The surface this binder covers belongs to a helix-turn-helix domain-containing protein from Escherichia coli. It runs from the end of one helix, through a glycine-rich loop, onto a helix bearing two tryptophans, with isoleucines from near the C-terminus alongside. The binder is an antibody Fv. Every structure and outcome here is a computed prediction, with no affinity measurement behind it.

Target sequence: MDKNETLLLTTSRIREMLGGISRVTFLNWRKKWEAAGTPFPEPLHNLSVSSRHIYRYHDVVKFFESVGIISDSDNQ

Starting binder: VH: QVQLVESGGGLIQPGGSLRLSCAVSGFTISRYYMTWVRQAPGKGLEWVSVIDFFDFTFYADSVVGRFTISRDNSKNTLYLQMNSLRAEDTAVYYCASGTGRIRPGNPLAYWGQGTLVTVSS VL: DIQMTQSPSTLSASVGDRVTITCRASQSISSYLAWYQQKPGKAPKLLIYDASSLESGVPSRFSGSGSGTEFTLTISSLQPDDFATYYCQQSLSAESPTFGQGTKVDIK

A model of the two together, with the target as the first chain:
Amino acid sequence: MDKNETLLLTTSRIREMLGGISRVTFLNWRKKWEAAGTPFPEPLHNLSVSSRHIYRYHDVVKFFESVGIISDSDNQ
Amino acid sequence: QVQLVESGGGLIQPGGSLRLSCAVSGFTISRYYMTWVRQAPGKGLEWVSVIDFFDFTFYADSVVGRFTISRDNSKNTLYLQMNSLRAEDTAVYYCASGTGRIRPGNPLAYWGQGTLVTVSS
Amino acid sequence: DIQMTQSPSTLSASVGDRVTITCRASQSISSYLAWYQQKPGKAPKLLIYDASSLESGVPSRFSGSGSGTEFTLTISSLQPDDFATYYCQQSLSAESPTFGQGTKVDIK
């Protein structure tokens, strides 16, 4: 896999990263994050059409680190 | 060291109730999927219930409406409330968890040693 | 739910044999498959995740392959410690993680 395939993420790929959650579960998680004052990152507006949102891989991973889904204690 | 220790199993009559506990050390359960898996004597593994990062819950068809998964994050403890028990619920019950990071597939790297529930008159 | 079917149910083998166990999914699960080893009276132990990735501390004689609906676990040279029951599990959905029925590997 080359790096360009991981620079942009669909909602489908994000759900896979989260352990294969359903669309409904992902929407519910996003509501929980928003209510906690930590909303899920904005999609790339120029690449997103209708309900098909495209996200930057870096933004999504940084968000997961900030909300504790990906832990820094995994280092070394 | 990661350690999962189940308790609360025992002998119960059909229609009875039990609450299983899984005490966890070595990681904070609030950040993980937590899973109950059971194994009837001489049989294979059967998933029972899952609780996600935000306490949304999922159940196998065989237990939905009778079992309730929950956790107390302040005690780092997972629970399974089992009501309306039947003979076919007789099994060793394991709690299980993924590694410290959510990832595709979410494999179950950590297991307790199990607690036996026997439903018999 | 995604049904997982293992074959064979039981096999007999000698130390040093190459052992292959197959797992089939009722629908595509991409590469989201795990393999577990279980000995009598013990909890299952994770061997392989993502179809082919070896869990830390697992001997290199264990390997996994496959994608889509058909997967294999291979033990290249069976050791005395490997007589156990092996389970596959689809991990496409963390919300309903179904297991295969198991394959018992017995000493010949």

Binder residues carry H: or L: for the heavy or light chain, and target residues have no prefix. Numbering runs sequentially along each chain rather than following an antibody scheme.

In the starting model, H:Tyr33, H:Asp52, H:Phe53, H:Phe54 and H:Phe56 gather around Trp29. CDR-H3 lies against Met17, Leu18, Ile69 and Ile70, while CDR-L3 follows the loop from Gly19 to Ser22. This is the initial working design, and each candidate is built from and compared with the working design of the moment.

The first candidate, with H:phenylalanine 54 to tyrosine, L:serine 91 to alanine and L:leucine 92 to tyrosine, should bind about as well as the working design. H:Tyr54 keeps the ring's packing against Trp29, Lys32 and Trp33 and adds a hydrogen bond to Trp33. The two CDR-L3 positions only graze the target, before and after. L:Glu95 gains a hydrogen bond to Ser22, but CDR-H3 loses packing on Ile70 and Met17, so gains and losses may cancel. The changes are dropped.

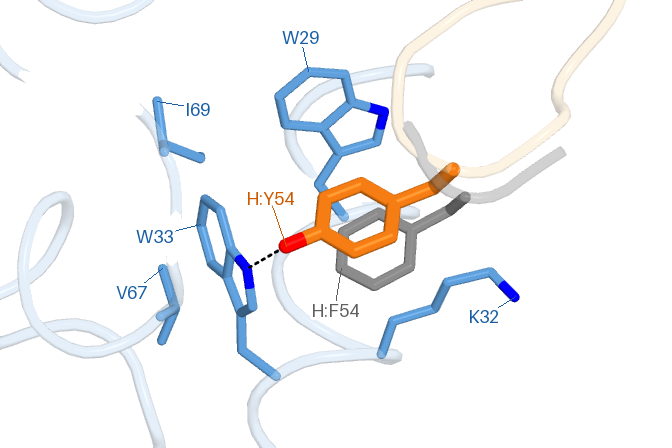
H:phenylalanine 54 to tyrosine beside Trp29, Lys32 and Trp33, with the old side chain gray, the new one orange and target residues blue. Here and below, any dashes link polar atoms that lie close in one sampled model; the discussion ignores those that don't recur across predictions.

With H:phenylalanine 58 to leucine, H:proline 104 to leucine and H:asparagine 106 to aspartate, predicted binding suffers badly. H:Pro104 in CDR-H3 had rested on Met17, H:Phe58 had brushed Thr25, and H:Asn106 had no consistent contact. The candidate has no reliable modelled placement. Losing proline's rigidity could unsettle the loop, though any of the three changes might be responsible.

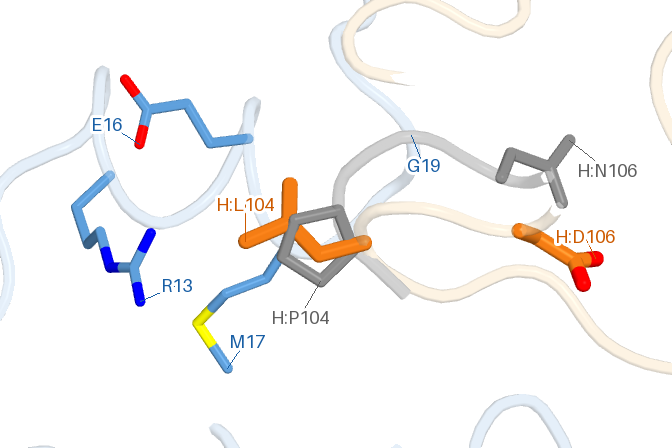
H:proline 104 to leucine and H:asparagine 106 to aspartate near Glu16, Met17 and Gly19.

Given H:arginine 101 to threonine, H:arginine 103 to tryptophan and L:tyrosine 32 to leucine, the binder is predicted to hold the target less tightly. H:Arg101 had packed against Ile70, while H:Arg103 had lightly touched Met17 and Gly19, and L:Tyr32, in CDR-L1, Glu16. The new pose is too uncertain to read. Removing two positive charges near acidic target residues is one possible cost.

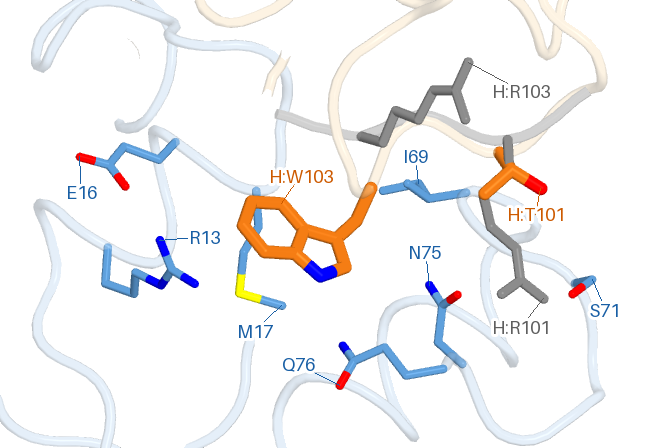
H:arginine 101 to threonine and H:arginine 103 to tryptophan, with Glu16, Met17 and Ile69.

For H:arginine 101 to glutamate alone, the computed call is much weaker binding. The arginine had leaned on Ile70, and the glutamate version settles into no dependable pose. The target's Asp74 is nearby, so charge repulsion is a reasonable inference. Threonine, tried in the previous candidate, also gives up the positive charge.

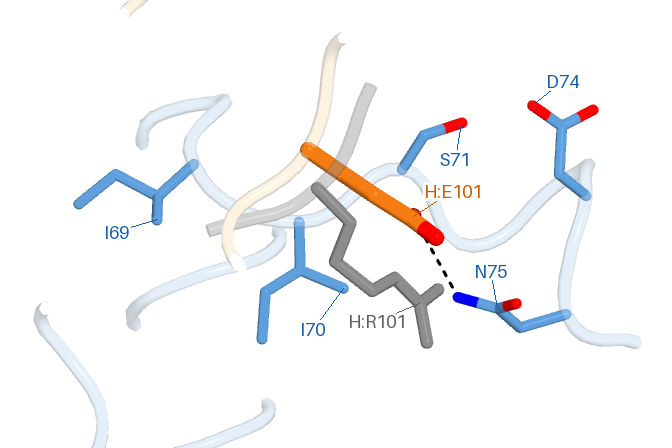
H:arginine 101 to glutamate near Ile69, Ile70 and Asp74.

Changing H:aspartate 52 to phenylalanine sends predicted binding sharply down. This CDR-H2 aspartate had both packed against Trp29 and hydrogen-bonded to it. Phenylalanine cannot make that bond, and its rigid ring may not fit among so many aromatic neighbors, though there is no trustworthy pose to check.

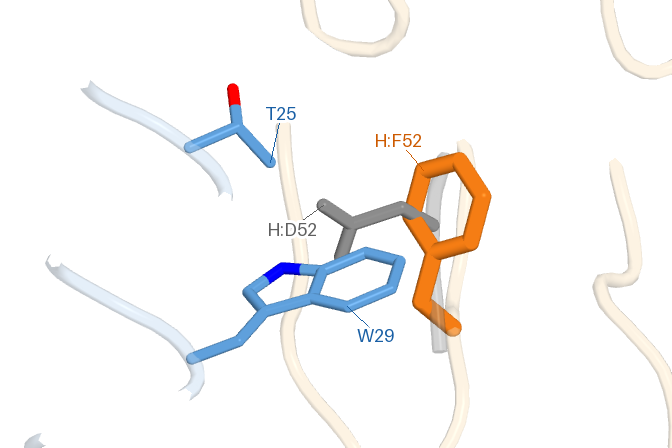
H:aspartate 52 to phenylalanine beside Thr25 and Trp29.

The candidate with H:aspartate 52 to methionine and H:phenylalanine 54 to tyrosine should bind more avidly. H:Met52 gives up the hydrogen bond but packs against both Trp29 and Ile21, suggesting that a flexible nonpolar chain fits where a stiff ring does not. H:Tyr54 again bonds to Trp33. H:Tyr33 gains packing on Leu18 and L:Glu95 engages Ser22 more fully, while CDR-H3 lets go of Ile70 and Met17. Neither change is tested alone, and both enter the working design.

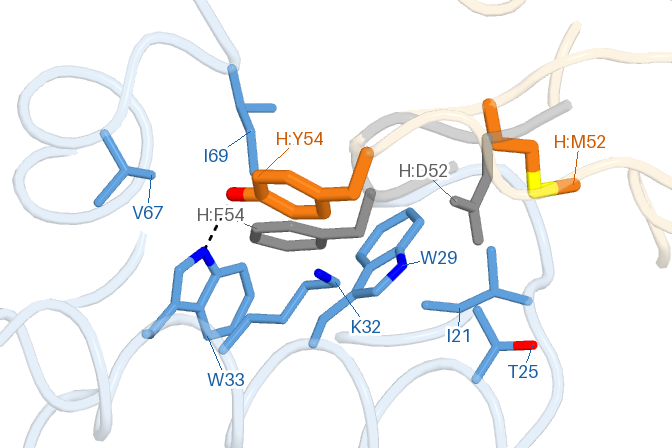
H:aspartate 52 to methionine and H:phenylalanine 54 to tyrosine, with Ile21, Trp29, Lys32 and Trp33.

With H:tyrosine 33 to asparagine, H:phenylalanine 53 to proline and H:phenylalanine 58 to isoleucine, predicted binding suffers heavily. H:Tyr33 had bridged Leu18 and Trp29, H:Phe53 had bridged Trp29 and Ile69, and H:Phe58 had skimmed Thr25. No convincing complex forms in the model. Three rings go at once, probably stripping much of the cover from this hydrophobic patch.

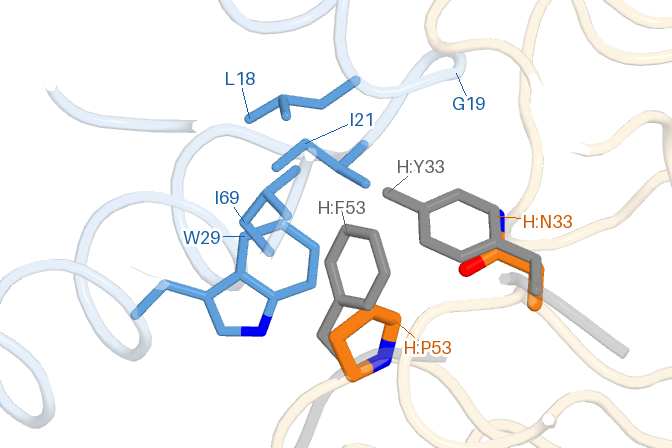
H:tyrosine 33 to asparagine and H:phenylalanine 53 to proline, with Leu18, Trp29 and Ile69.

With just H:tyrosine 33 to serine, the binder is expected to bind far less tightly. The CDR-H1 tyrosine packs on Leu18 and Trp29 while hydrogen-bonding to the Leu18 backbone, and the serine version has no reliable pose. Serine keeps a hydroxyl but, like asparagine, presumably lacks the reach and surface to do both jobs.

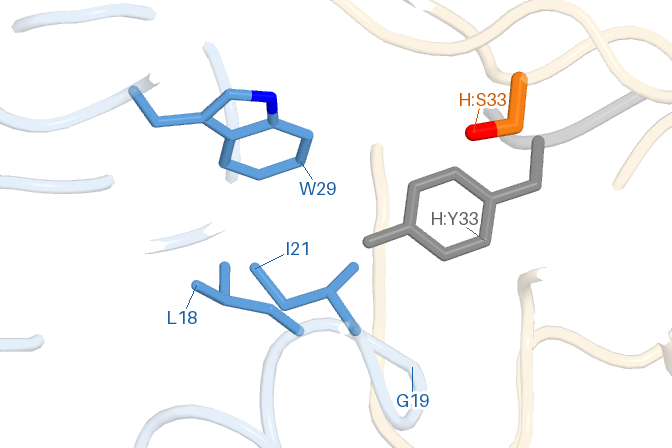
H:tyrosine 33 to serine near Leu18, Ile21 and Trp29.

For H:phenylalanine 56 to aspartate, the computed call is improved binding. The CDR-H2 ring had lain against Asn28, Trp29 and Lys32, and the aspartate trades all that for a hydrogen bond to Trp29. The tryptophan's ring NH is a good donor, so H:Asp56 plausibly takes over the role H:Asp52 once had. A negative charge may also suit the neighborhood of Lys32. The working design takes on this change.

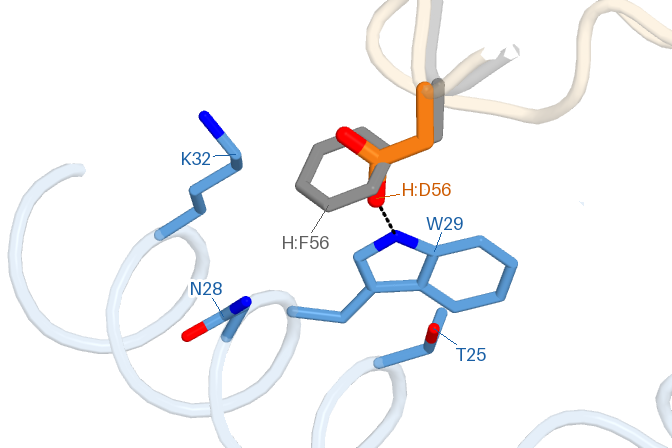
H:phenylalanine 56 to aspartate beside Asn28, Trp29 and Lys32.

Changing L:proline 97 to leucine leaves predicted binding flat. Neither side chain makes lasting contact with the target from this spot in CDR-L3, which probably explains the indifference. The proline stays.

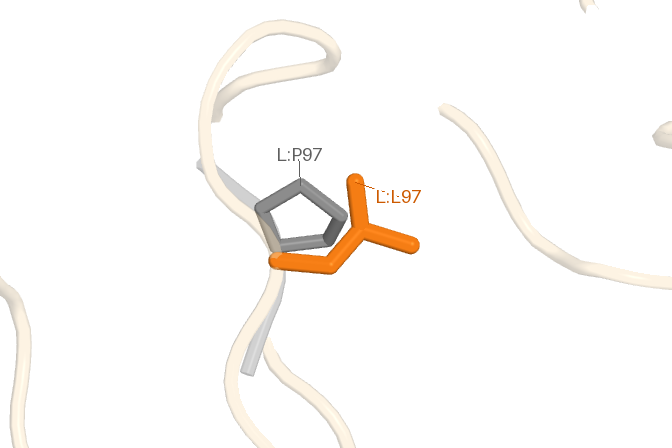
L:proline 97 to leucine, with no target residue close enough to draw.

The candidate with H:glycine 100 to aspartate, H:asparagine 106 to glutamine and L:serine 91 to threonine should bind more avidly. H:100 stays off the target, H:106 grazes Gly19 as before, and L:Thr91 now just reaches Gly19. The clearer differences lie elsewhere in CDR-H3, where H:Arg103 forms a backbone-to-backbone hydrogen bond with Gly19 and H:Pro104 regains Met17. The changes may act by adjusting the loop's shape, though their separate contributions are unknown. All three join the working design.

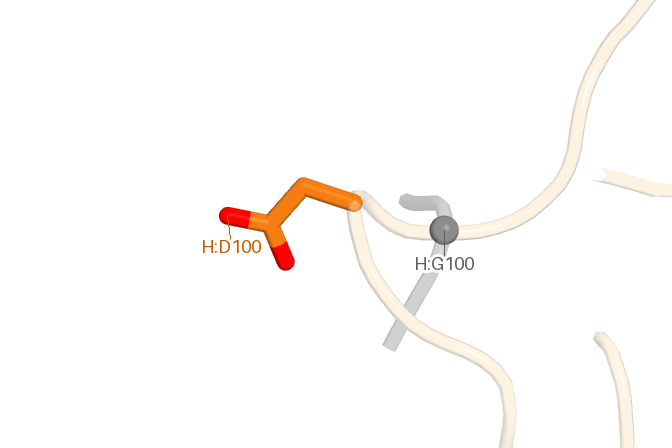
H:glycine 100 to aspartate, with the old binder laid onto the new pose and no target residue close enough to draw.

With H:phenylalanine 53 to valine, L:tyrosine 32 to asparagine and L:alanine 94 to leucine, predicted binding suffers greatly. H:Val53 keeps Trp29 but no longer reaches Ile69. L:Asn32 touches Glu16 without the hydrogen bond that the tyrosine makes in the working design. L:Leu94 keeps alanine's backbone bond to Gly20 but loses the one to Gly19. CDR-H3 also loses its Gly19 bond and its packing on Glu16 and Met17, so the damage looks widely spread.

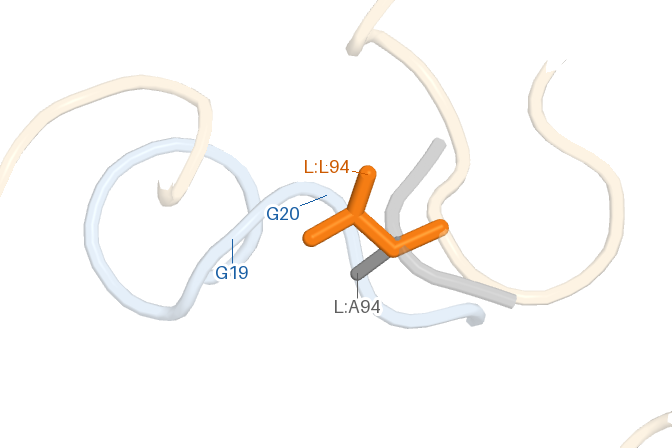
L:alanine 94 to leucine beside Gly19 and Gly20.

With H:isoleucine 29 to valine and L:proline 97 to leucine, the binder is predicted to hold on about as tightly. Neither position, in CDR-H1 and CDR-L3 respectively, meets the target consistently before or after. H:Gln106 settles against Gly19 without evident benefit, and the working design stands.

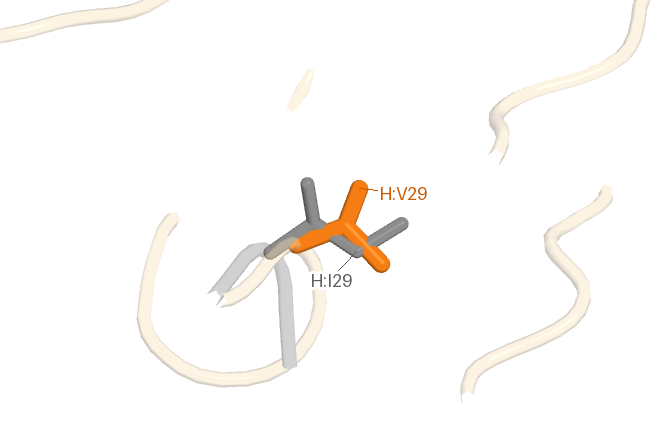
H:isoleucine 29 to valine, with no target residue close enough to draw.

For H:phenylalanine 58 to aspartate with H:glycine 105 to serine, the computed call is much weaker binding. H:58 loses its faint touch on Thr25, and H:105 still brushes Gly19 but no longer Glu16. Such slight contacts hardly explain the drop. More telling, H:Met52 comes away from Ile21 and Trp29, and H:Pro104 from Glu16, although H:Tyr33 picks up Ile21 and H:Tyr54 a backbone bond to Lys32. The original residues may help position their neighbors.

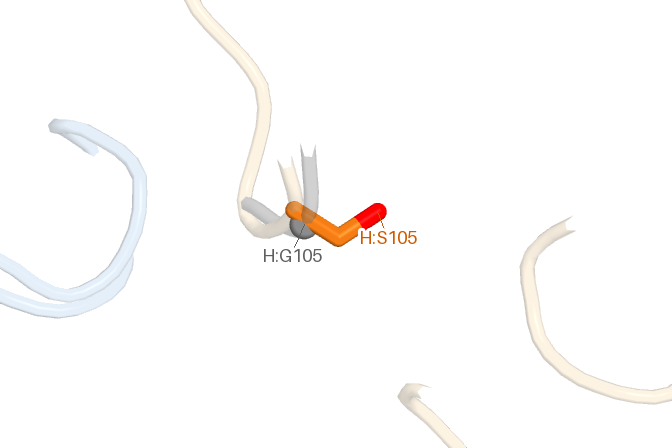
H:glycine 105 to serine, with no target residue close enough to draw.

Changing H:tyrosine 54 to asparagine and H:arginine 103 to threonine brings predicted binding steeply down. H:Asn54 only skims Trp29, Lys32 and Trp33, where the tyrosine had packed on all three and bonded to Trp33. H:Thr103 makes its backbone bond with Met17 instead of Gly19, and H:Pro104 lifts off Glu16 and Met17. Both the missing ring and the altered loop could contribute.

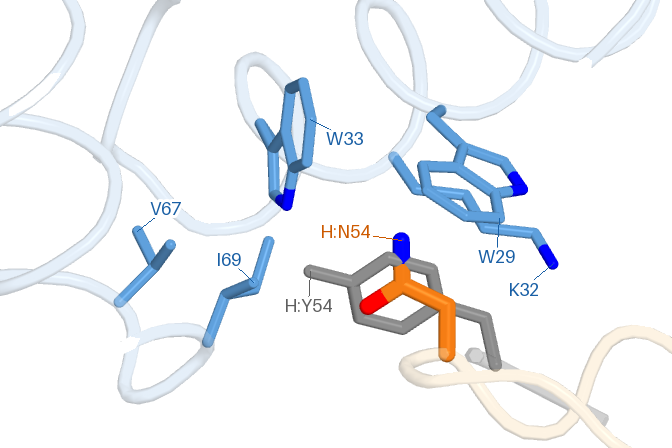
H:tyrosine 54 to asparagine beside Trp29, Lys32 and Trp33.

The candidate with H:proline 104 to aspartate, L:leucine 92 to phenylalanine and L:glutamate 95 to arginine should bind far less avidly, and its placement is uncertain. L:Glu95 had packed on Ile21 and Ser22 and hydrogen-bonded to Ser22 and Thr25, including the Ser22 backbone. Arginine is a poor substitute for such an acceptor. H:Asp104 would also put a negative charge where proline rested on Glu16 and Met17. L:Leu92 had only grazed Gly19 and Gly20, but blame cannot be assigned.

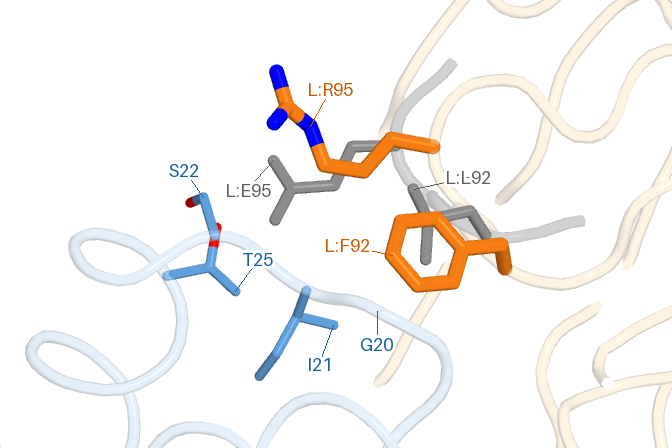
L:glutamate 95 to arginine and L:leucine 92 to phenylalanine, with Gly20, Ile21, Ser22 and Thr25.

When H:tyrosine 33 to serine is tried on the present working design, predicted binding again suffers severely. The tyrosine had the same contacts with Leu18 and Trp29, and again no credible pose emerges without it. The intervening gains apparently cannot replace this anchor.

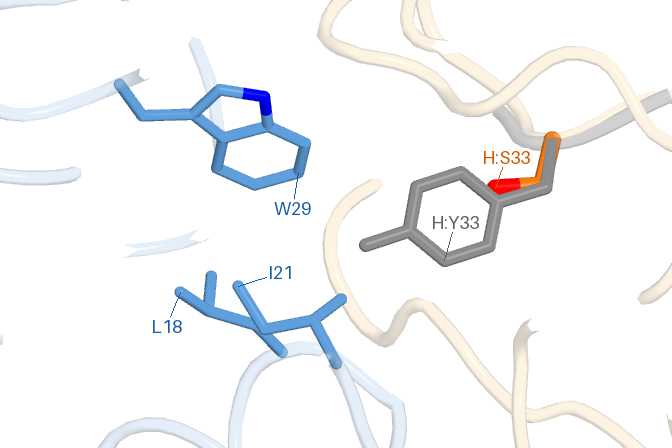
H:tyrosine 33 to serine, laid onto the earlier design's pose, with Leu18, Ile21 and Trp29.

With H:phenylalanine 53 to methionine and H:tyrosine 54 to phenylalanine, the binder is expected to bind about as tightly. H:Met53 keeps Trp29 and Ile69 and adds Trp33. H:Phe54 retains the ring's packing but loses the hydrogen bond to Trp33. Either that bond matters little or the methionine compensates, and neither change is kept.

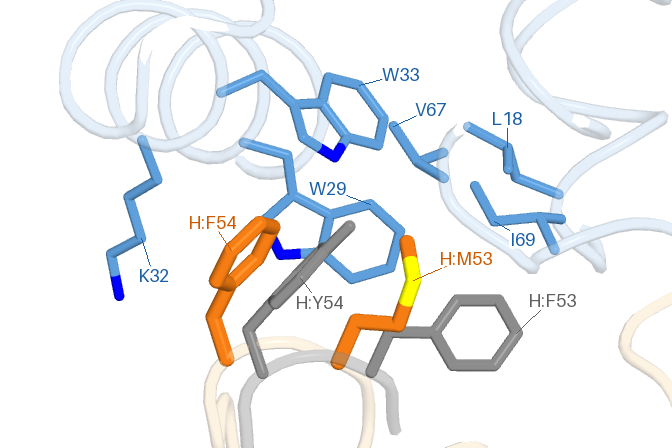
H:phenylalanine 53 to methionine and H:tyrosine 54 to phenylalanine, with Trp29, Lys32, Trp33 and Ile69.

The best design overall is therefore the working design carrying H:Met52, H:Tyr54, H:Asp56, H:Asp100, H:Gln106 and L:Thr91. It is predicted to bind far better than the starting binder, and its interface is modelled with confidence.

Final binder: VH: QVQLVESGGGLIQPGGSLRLSCAVSGFTISRYYMTWVRQAPGKGLEWVSVIMFYDDTFYADSVVGRFTISRDNSKNTLYLQMNSLRAEDTAVYYCASGTDRIRPGQPLAYWGQGTLVTVSS VL: DIQMTQSPSTLSASVGDRVTITCRASQSISSYLAWYQQKPGKAPKLLIYDASSLESGVPSRFSGSGSGTEFTLTISSLQPDDFATYYCQQTLSAESPTFGQGTKVDIK

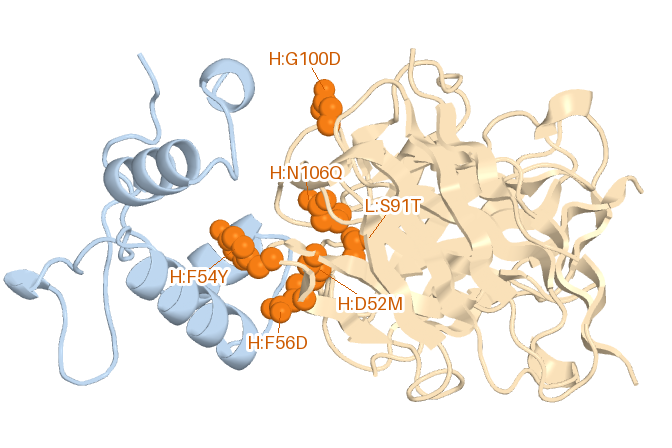
The whole final complex, with the target pale blue, the binder pale orange and side chains that differ from the start as orange spheres.

The predictions favor a binder that surrounds Trp29 with nonpolar surface and offers it a hydrogen-bond acceptor. That means tyrosine at H:33 reaching Leu18, flexible methionine at H:52 reaching Ile21, a hydrophobic side chain at H:53 long enough to meet Ile69, an aromatic ring at H:54 against Lys32 and Trp33, and aspartate at H:56.

Along the glycine loop, they favor backbone hydrogen bonds from H:Arg103 and a small L:Ala94, with L:Glu95 engaging Ser22 and Thr25. H:Ile102 covers Leu18 and Ile69, H:Pro104 rests on Glu16 and Met17, L:Tyr32 bonds to Glu16, and H:Arg101 lies against Asp74.

The clearest things to avoid, each predicted from a single change, are serine at H:33, phenylalanine at H:52 and a negative charge at H:101. Combined changes also argue for caution about shrinking H:53 or H:54, reversing the charge at L:95, or replacing H:Phe58, H:Pro104 or H:Gly105.